The target was UDP-4-amino-4,6-dideoxy-N-acetyl-beta-L-altrosamine N-acetyltransferase from Pseudomonadota: MQSVVLRKIAQCTDEQKSAMRLVRNQPSVRTSMYTDHEITSEEHLAWLERTLNDPNQIFFIVLVHNNVAGAASINAMDRRHKKADWAFYLDENQRGGLGAAIEFALINHVFDDLALEKLNCEVLETNPAVVKMHQKFGFEREGLRRSNVIKNGERIGVHFLGLTRPDWSARRGNVEENHRSVLDRFSVIIEE

The starting design was a 63-residue minibinder: MTEDEFWELWDNTKYDDLFLEVFDNYYGGEMYGDSALSSAEARKALEKFMAELEEEVEKFNAQ

Modelled complex:
């Protein structure tokens, strides 16, 4: 069982914040974003300032044995409508279902600790495996925006997926049981 | 199998843990499930993922 900590970026060391840029710039991670340019030190510092001052975002650094292994975020929190978007990415050497363990823990955090009622995410239409991955946790496709982004000179559609708190309450037990061997591999703690 | 048959395999399937374990090898828990790859390159990556999953299912069923 591996110990995993999601620590708010404001509580991370300067070394951990700097290491985050290196993970973000890995080809596999950088190419998984809407933009694929390499982030400079100056851009990273500007992003850090915006992130630290955004009251509608919670940005976590993923730590495995105190080493930076990725990021997870809760974005565009809307406390009036009790909803948010979420995302994560992992260092390319992280394997064995860590993404699933983070997803399970983050969904619980959103609905239990933050008391939100709707969680949303987006998936490029070229990545059907990611849609299927989220569906295993109870996310449902809510639509496709055709030609929504430009990647490498191509216009690509975007799937929009959502999960409601009542649906999660009904499904959580089965999700945990059906994925127990993967979920028991990791001890995920989301710090306050 | 066809791609459609492949995706139906994962609906209500006993192979869910195999899917979750292999998924990180190719997608790393991507935020949007994006790739900067061209559609052709994304197709190739998907085909490698599908092939590894089929191999793992065969190993599981041989037990």
């Amino acid at each position: 069982m591996q110990s995993v900590v999601l620590r708010k970026i404001a509580q991370c060391t300067d070394e951990q914040k700097s290491a985050m840029r290196l993970v973000r710039n890995q080809p596999s991670v950088r190419t998984s974003m809407y933009t694929d340019h390499e982030i400079t030190s100056e851009e990273h510092l500007a992003w850090l300032e915006r992130t630290l001052n955004d009251p509608n975002q919670i940005f976590f650094i993923v730590l495995v044995h105190n080493n930076v292994a990725g990021a997870a975020s809760i974005n565009a929190m809307d406390r009036r409508h009790k909803k948010a978007d979420w995302a994560f990415y992992l260092d390319e050497n992280q394997r064995g279902g860590l993404g699933a363990a983070i997803e399970f823990a983050l969904i619980n955090h959103v609905f239990d600790d933050l008391a939100l009622e709707k969680l949303n995410c987006e998936v490029l239409e070229t990545n059907p495996a990611v849609v299927k991955m989220h569906q295993k946790f109870g996310f449902e496709r809510e639509g496709l925006r055709r030609s929504n982004v430009i990647k490498n000179g191509e216009r690509i559609g975007v799937h929009f997926l959502g999960l409601t708190r009542p649906d999660w309450s009904a499904r959580r037990g089965n999700v945990e049981e059906n994925h127990r061997s993967v979920l028991d591999r990791f001890s995920v703690i989301i710090e306050e | 199998m066809t791609e459609d048959e492949f995706w139906e395999l994962w609906d209500n399937t006993k192979y869910d843990d195999l899917f979750l374990e292999v998924f990180d090898n190719y997608y790393g828990g991507e935020m949007y499930g994006d790739s900067a790859l061209s559609s052709a390159e994304a197709r190739k990556a998907l085909e490698k993922f599908m092939a590894e999953l089929e191999e793992e299912v065969e190993k599981f069923n041989a037990q």

The site centred on a target helix carrying nonpolar P128, A129, V130 and M133 alongside K132 and K136. The binder's first helix met it through W7, W10 and D11, and its third through L46 and F49. Its second helix touched the same surface and reached the target's H179 to R185 stretch and glycine-rich R95 to G99 segment, while the following binder loop lay by the target strand holding F88 and L90.

Every structure and binding effect here was computed by a predictive model, and none was measured. Each trial mutated the incumbent, the best binder design up to that point, and was compared with it.

Trial 1 made E21->R and S39->M, and predicted affinity fell sharply. Binder E21 had formed a salt bridge with target R185, and binder S39 had hydrogen bonded to target E154. The variant could not be placed reliably, but pairing two positive charges and removing a hydroxyl were both plausible costs.

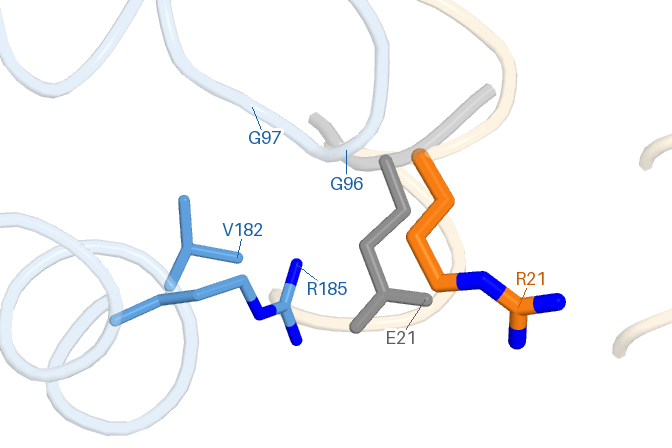
E21->R laid onto the earlier pose near target G96, G97, V182 and R185, with the old side chain gray, the new one orange and target residues blue. These views use one predicted model apiece and draw its polar contacts as dashes; the text follows the consensus of the predictions, so the two can differ.

Trial 2 tried G28->I alone, which was predicted to be very harmful. Binder G28 had made a backbone hydrogen bond to target L90. Glycine allows loop conformations that branched isoleucine resists, so the loop may have lost its fit, although no dependable pose was available to confirm this.

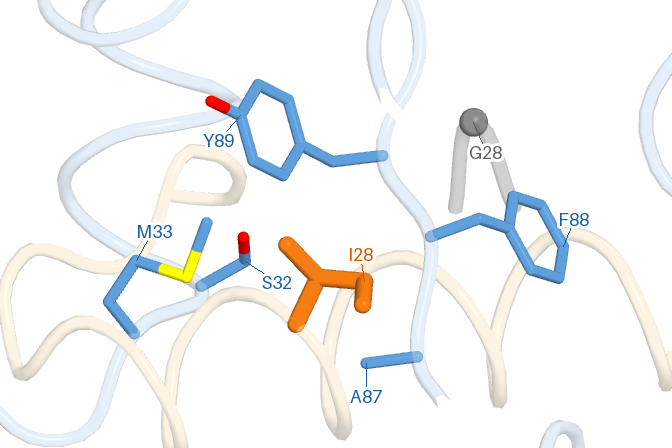
G28->I laid onto the earlier pose, with target S32, M33, A87, F88 and Y89.

Trial 3 combined D17->I, Y26->L, E30->Q and F49->A, giving a poorer predicted binder. Binder D17 had hydrogen bonded to target S181, which an isoleucine side chain cannot do. Binder E30 and F49 had rested against target S32 and A129, while Y26 had hardly engaged. With the docking uncertain, no single mutation could be blamed.

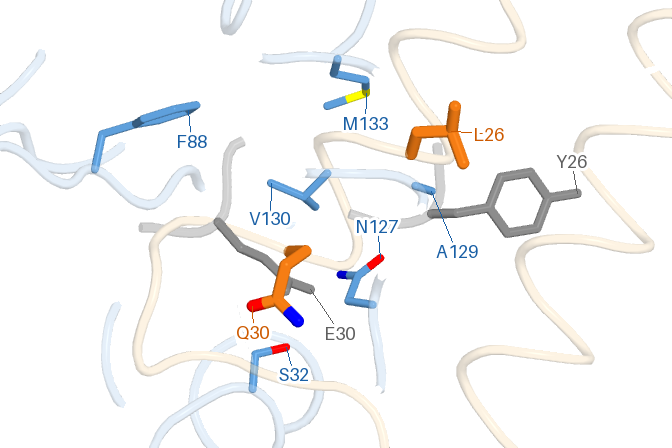
E30->Q and Y26->L, with target S32, F88, N127, A129, V130 and M133.

In trial 4, D11->V, E21->A, D24->N and E30->K were predicted to weaken binding. Binder D11 and E21 had paired with target K132 and R185, and binder D24 had hydrogen bonded to the backbone of target G97, L98 and G99. A run of backbone amides suits a carboxylate, so losing these acids probably mattered, though the new arrangement was unresolved.

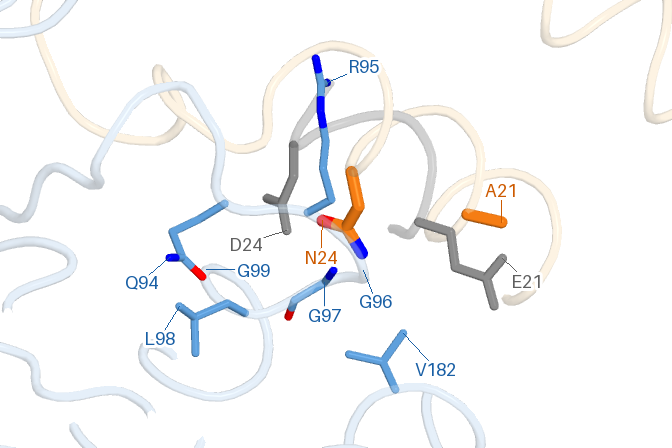
D24->N and E21->A, with target Q94 through G99 and V182.

Trial 5 introduced F49->R, and the variant was expected to be a much weaker binder. The ring on the binder's third helix had covered target A129, which offers a charge no partner. No trustworthy pose emerged, so arginine might have disturbed either that contact or the binder's own packing.

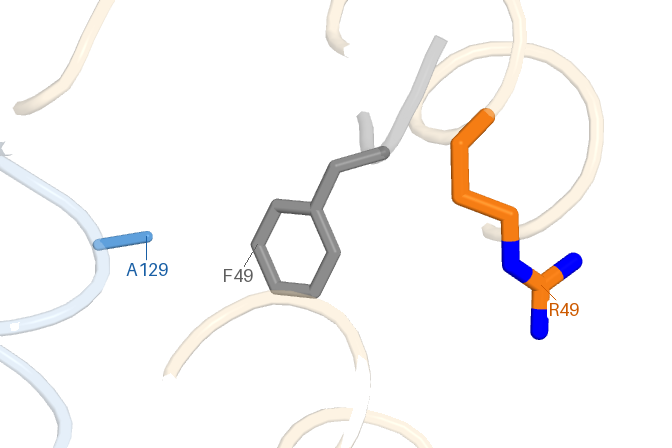
F49->R laid onto the earlier pose beside target A129.

Trial 6 made F23->A, and predicted affinity fell. From the binder's second helix, F23 had lain across target A129, V130 and M133. The variant's placement was doubtful, but a methyl group would presumably leave much of that hydrophobic patch uncovered. The starting design remained the incumbent.

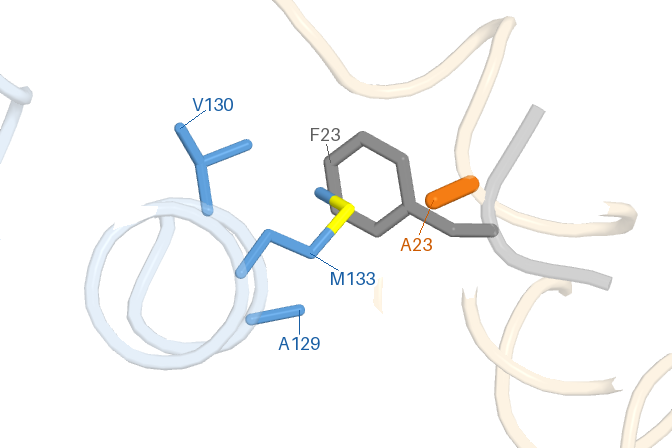
F23->A, with target A129, V130 and M133.

Trial 7 changed the loop with G29->P, E30->H, Y32->S and S38->D, and predicted affinity rose. Where glycine had only grazed the surface, binder P29 nestled against target S28, V29 and E92. Binder H30 touched target S28 and hydrogen bonded to target S32, which the glutamate had simply leaned on. The binder's own S32 bonded to the backbone of target F88, where tyrosine had made no lasting contact, and binder D38 gained a hydrogen bond to target N152. A stiffer, closer-fitting loop was a reasonable explanation, and all four mutations were carried forward.

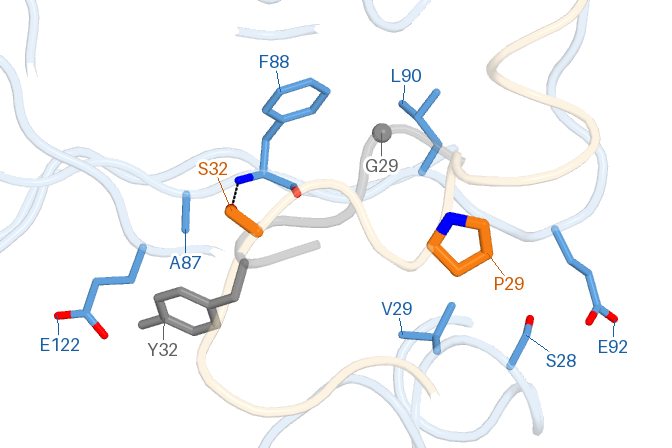
Y32->S and G29->P, with target S28, V29, A87, F88, L90, E92 and E122.

Trial 8 paired L20->A with N25->K, which was predicted to strengthen binding greatly. Binder L20 had pressed against target A100, M133, H179 and V182, whereas alanine scarcely reached them. Binder K25 stayed against target R95 without the asparagine's hydrogen bond. Those losses did not explain the gain, but binder D17 acquired a backbone hydrogen bond to target N178, suggesting that less bulk let the second helix settle differently. Both mutations joined the incumbent, their separate contributions unknown.

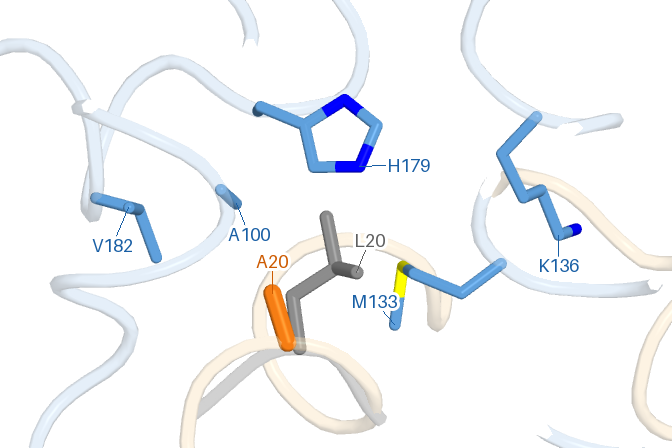
L20->A, with target A100, M133, K136, H179 and V182.

Trial 9 tested A20->D, a mutation predicted to be harmful. Aspartate made more contact than alanine, touching target A100, H179 and V182 and hydrogen bonding to H179, but the backbone bond from binder D17 to target N178 disappeared. As that bond had also been absent with leucine, the position may have preferred a small residue, and partly burying a charge could have added a penalty.

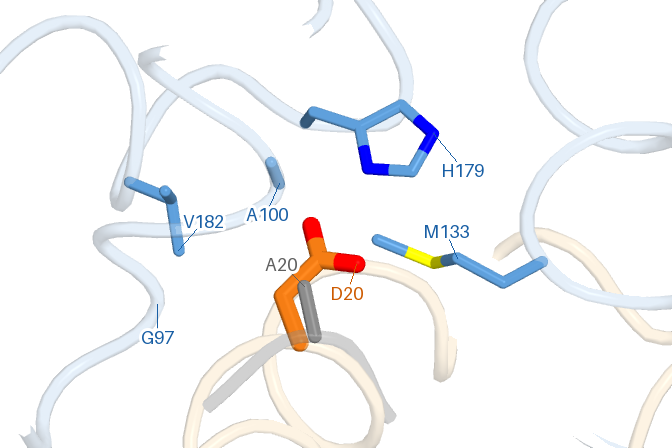
A20->D, with target G97, A100, M133, H179 and V182.

Trial 10 made D16->G and K25->R, producing a far poorer predicted binder. Glycine gave up the salt bridge to target K136 and most contact with target N178 and H179, while binder R25 only brushed target R95. Binder W10 also stopped packing against target M133 and K136. The missing charge and glycine's tendency to loosen helices could both have contributed.

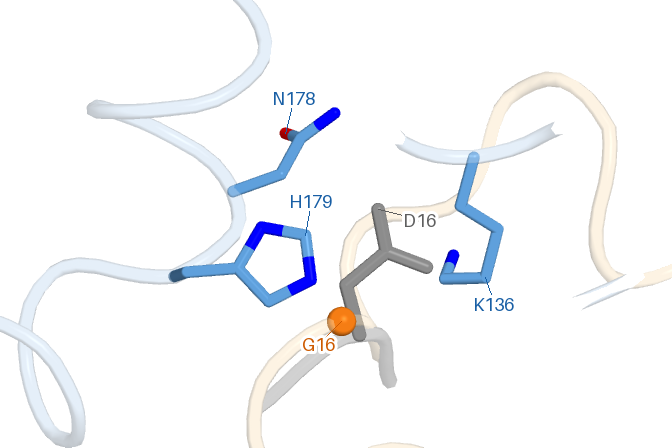
D16->G, with target K136, N178 and H179.

With M31->A and L46->K in trial 11, predicted affinity dropped steeply. Binder M31 had spanned target F88 and V130, and alanine reached only F88. Binder position 46 was marginal to the interface before and after, so any harm from lysine may have come through the binder's fold.

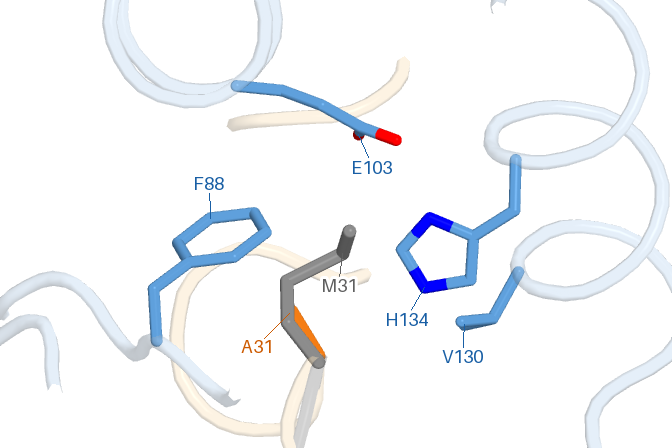
M31->A, with target F88, E103, V130 and H134.

With W7->F in trial 12, the design was expected to be a stronger binder. The smaller ring kept the same target partners, P128, A129 and K132. Binder W10 and F49 gained contact with target A129, and binder D11 formed a salt bridge with target K132, although binder D16 and D17 lost some interactions. Phenylalanine perhaps let its neighbours sit closer, and this variant became the incumbent.

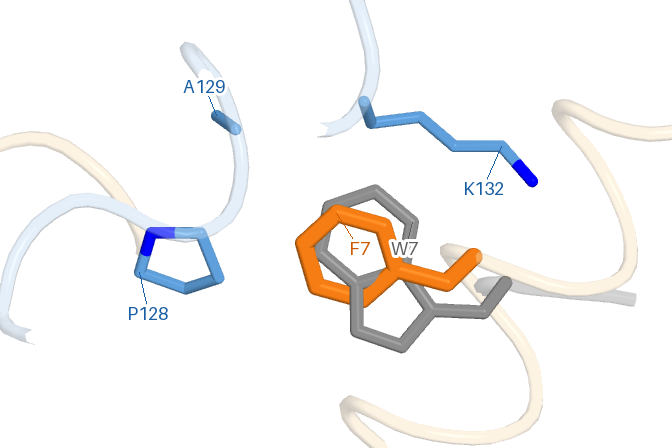
W7->F, with target P128, A129 and K132.

Trial 13 brought in D16->F and A36->K, which were predicted to weaken binding. Binder F16 lay against target K136, N178 and H179 but could not keep the salt bridge to K136. Binder K36 found no stable partner where alanine had touched target L124, and the backbone pairing of binder S32 with target F88 was lost. Either mutation could have been responsible.

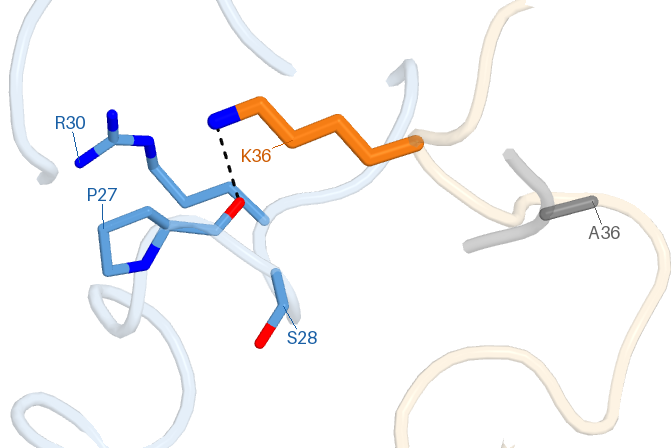
A36->K, with the old binder laid onto the new pose near target P27, S28 and R30.

Trial 14 combined W10->I, D17->M, F23->W and K25->Y, and predicted affinity fell a long way. Binder W10 and F23 had covered much of the central target helix, binder D17 had bonded to the backbone of target S181 and V182, and binder K25 had touched target R95. No convincing complex was obtained, possibly because several anchors changed at once.

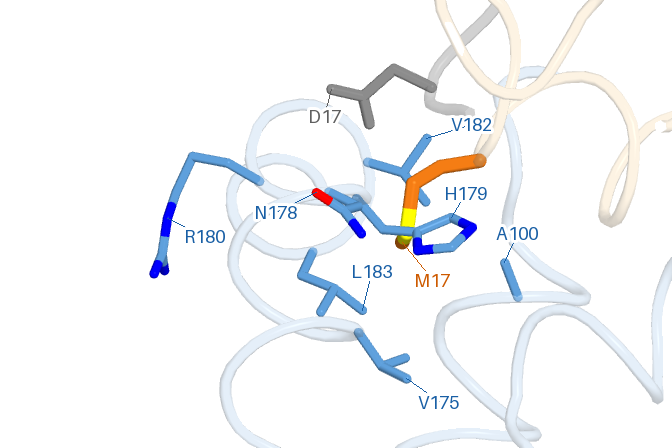
D17->M laid onto the earlier pose, with target residues including N178, H179, R180 and V182.

Trial 15 made E3->D, F7->Y, D17->Y and A42->V, a set predicted to be very harmful. Binder E3 had been peripheral, but the other mutations added a hydroxyl beside target P128 and A129, removed the acid at target S181 and V182, and added bulk against target T126. These remained only suspects, since the binding mode was uncertain.

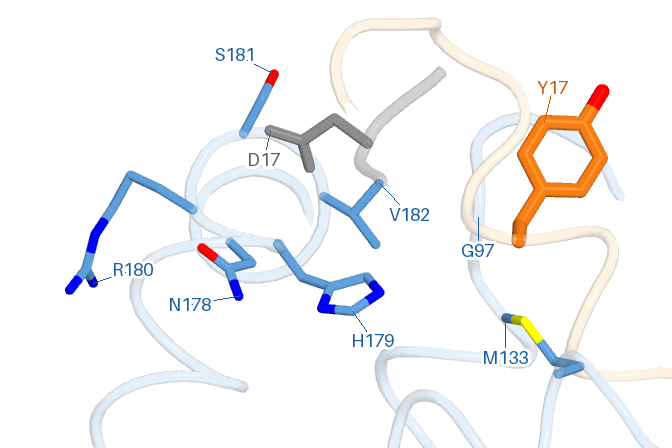
D17->Y laid onto the earlier pose, with target G97, M133 and N178 through V182.

Trial 16 tried D34->E and D38->Y and yielded a poorer predicted binder. Binder E34 reached target Y34, where aspartate had made only glancing contacts. Binder Y38 kept a hydrogen bond to target N152 and added packing against target K151, N152 and I156. The extra contacts did not account for the decline, though binder S32 also traded its backbone pairing with target F88 for a side-chain bond.

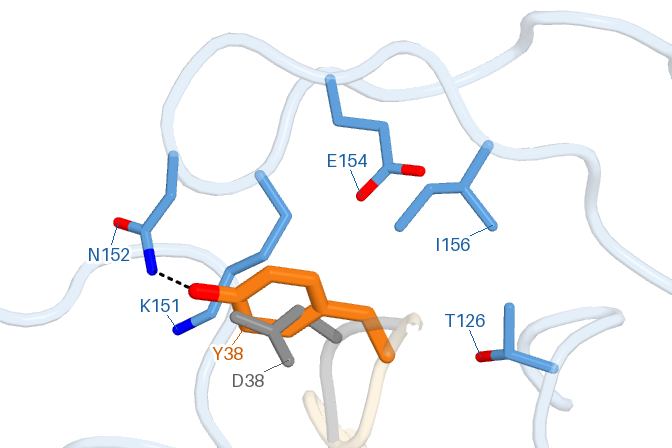
D38->Y, with target T126, K151, N152, E154 and I156.

In trial 17, E3->D, K25->R, M31->E and D34->V were predicted to weaken binding severely. Binder E31 left methionine's partners, target F88 and V130, for target S32, and binder R25 again only skimmed target R95. Binder D3 met target P128 and binder V34 met target Y34 and L124, but binder W10 lost its packing on target A129, K132 and M133. A charge at a hydrophobic contact may have helped shift the whole binder.

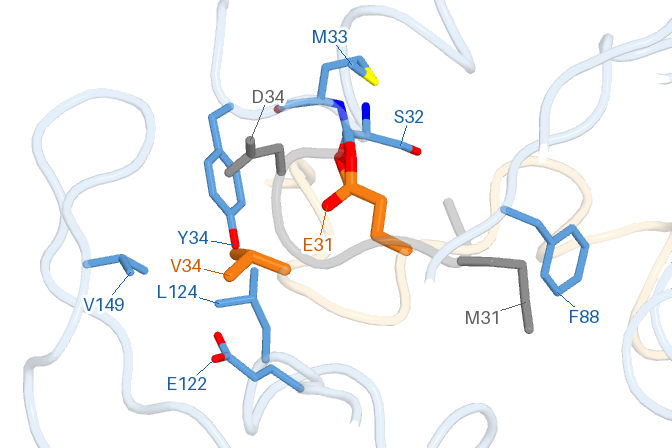
M31->E and D34->V, with target S32, M33, Y34, F88, E122, L124 and V149.

Trial 18 made the reversion D38->S, which was predicted to be harmless, leaving affinity about level. Serine lost the hydrogen bond to target N152, while binder D17 gained one to target S181. The N152 bond therefore seemed dispensable in this background. The incumbent kept D38.

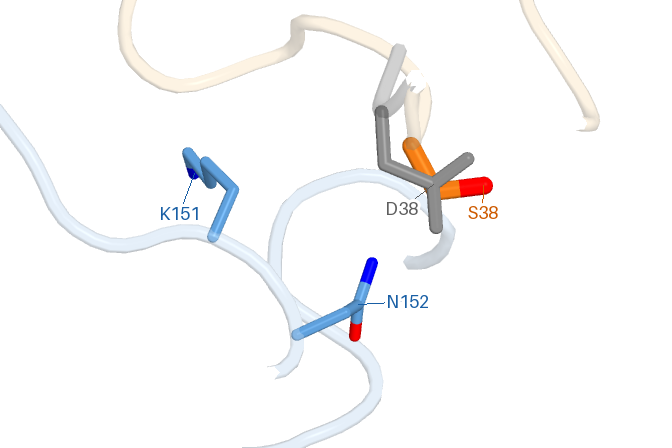
D38->S, with target K151 and N152.

The best design overall came from trial 12 and was a far better predicted binder than the start, carrying W7->F, L20->A, N25->K, G29->P, E30->H, Y32->S and S38->D: MTEDEFFELWDNTKYDDLFAEVFDKYYGPHMSGDSALDSAEARKALEKFMAELEEEVEKFNAQ

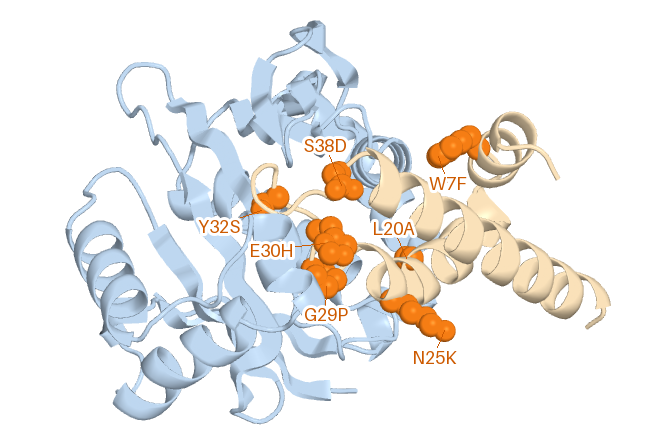
The whole final complex, with the target pale blue, the binder pale orange and side chains that differ from the start as orange spheres.

The predictions favored a binder that covered the target's P128 to M133 surface with aromatic side chains at F7, W10, F23, Y27 and F49, with binder M31 bridging to target F88. Single mutations supported phenylalanine at 7, 23 and 49. Around that patch they favored acids: binder D11, D16 and E21 facing target K132, K136 and R185, and binder D17 and D24 facing target backbone. The evidence for those acids and M31 came only from combined mutations.

They also favored small A20 together with K25, and a binder loop of G28, P29, H30, M31 and S32 held against the target's strand and neighbouring helix. The things to avoid were isoleucine at 28, aspartate at 20, arginine at 49, trimming F23 and, less certainly, removing the interface acids or putting a charge at 31. More contact did not reliably raise predicted affinity, and every improvement included a smaller side chain.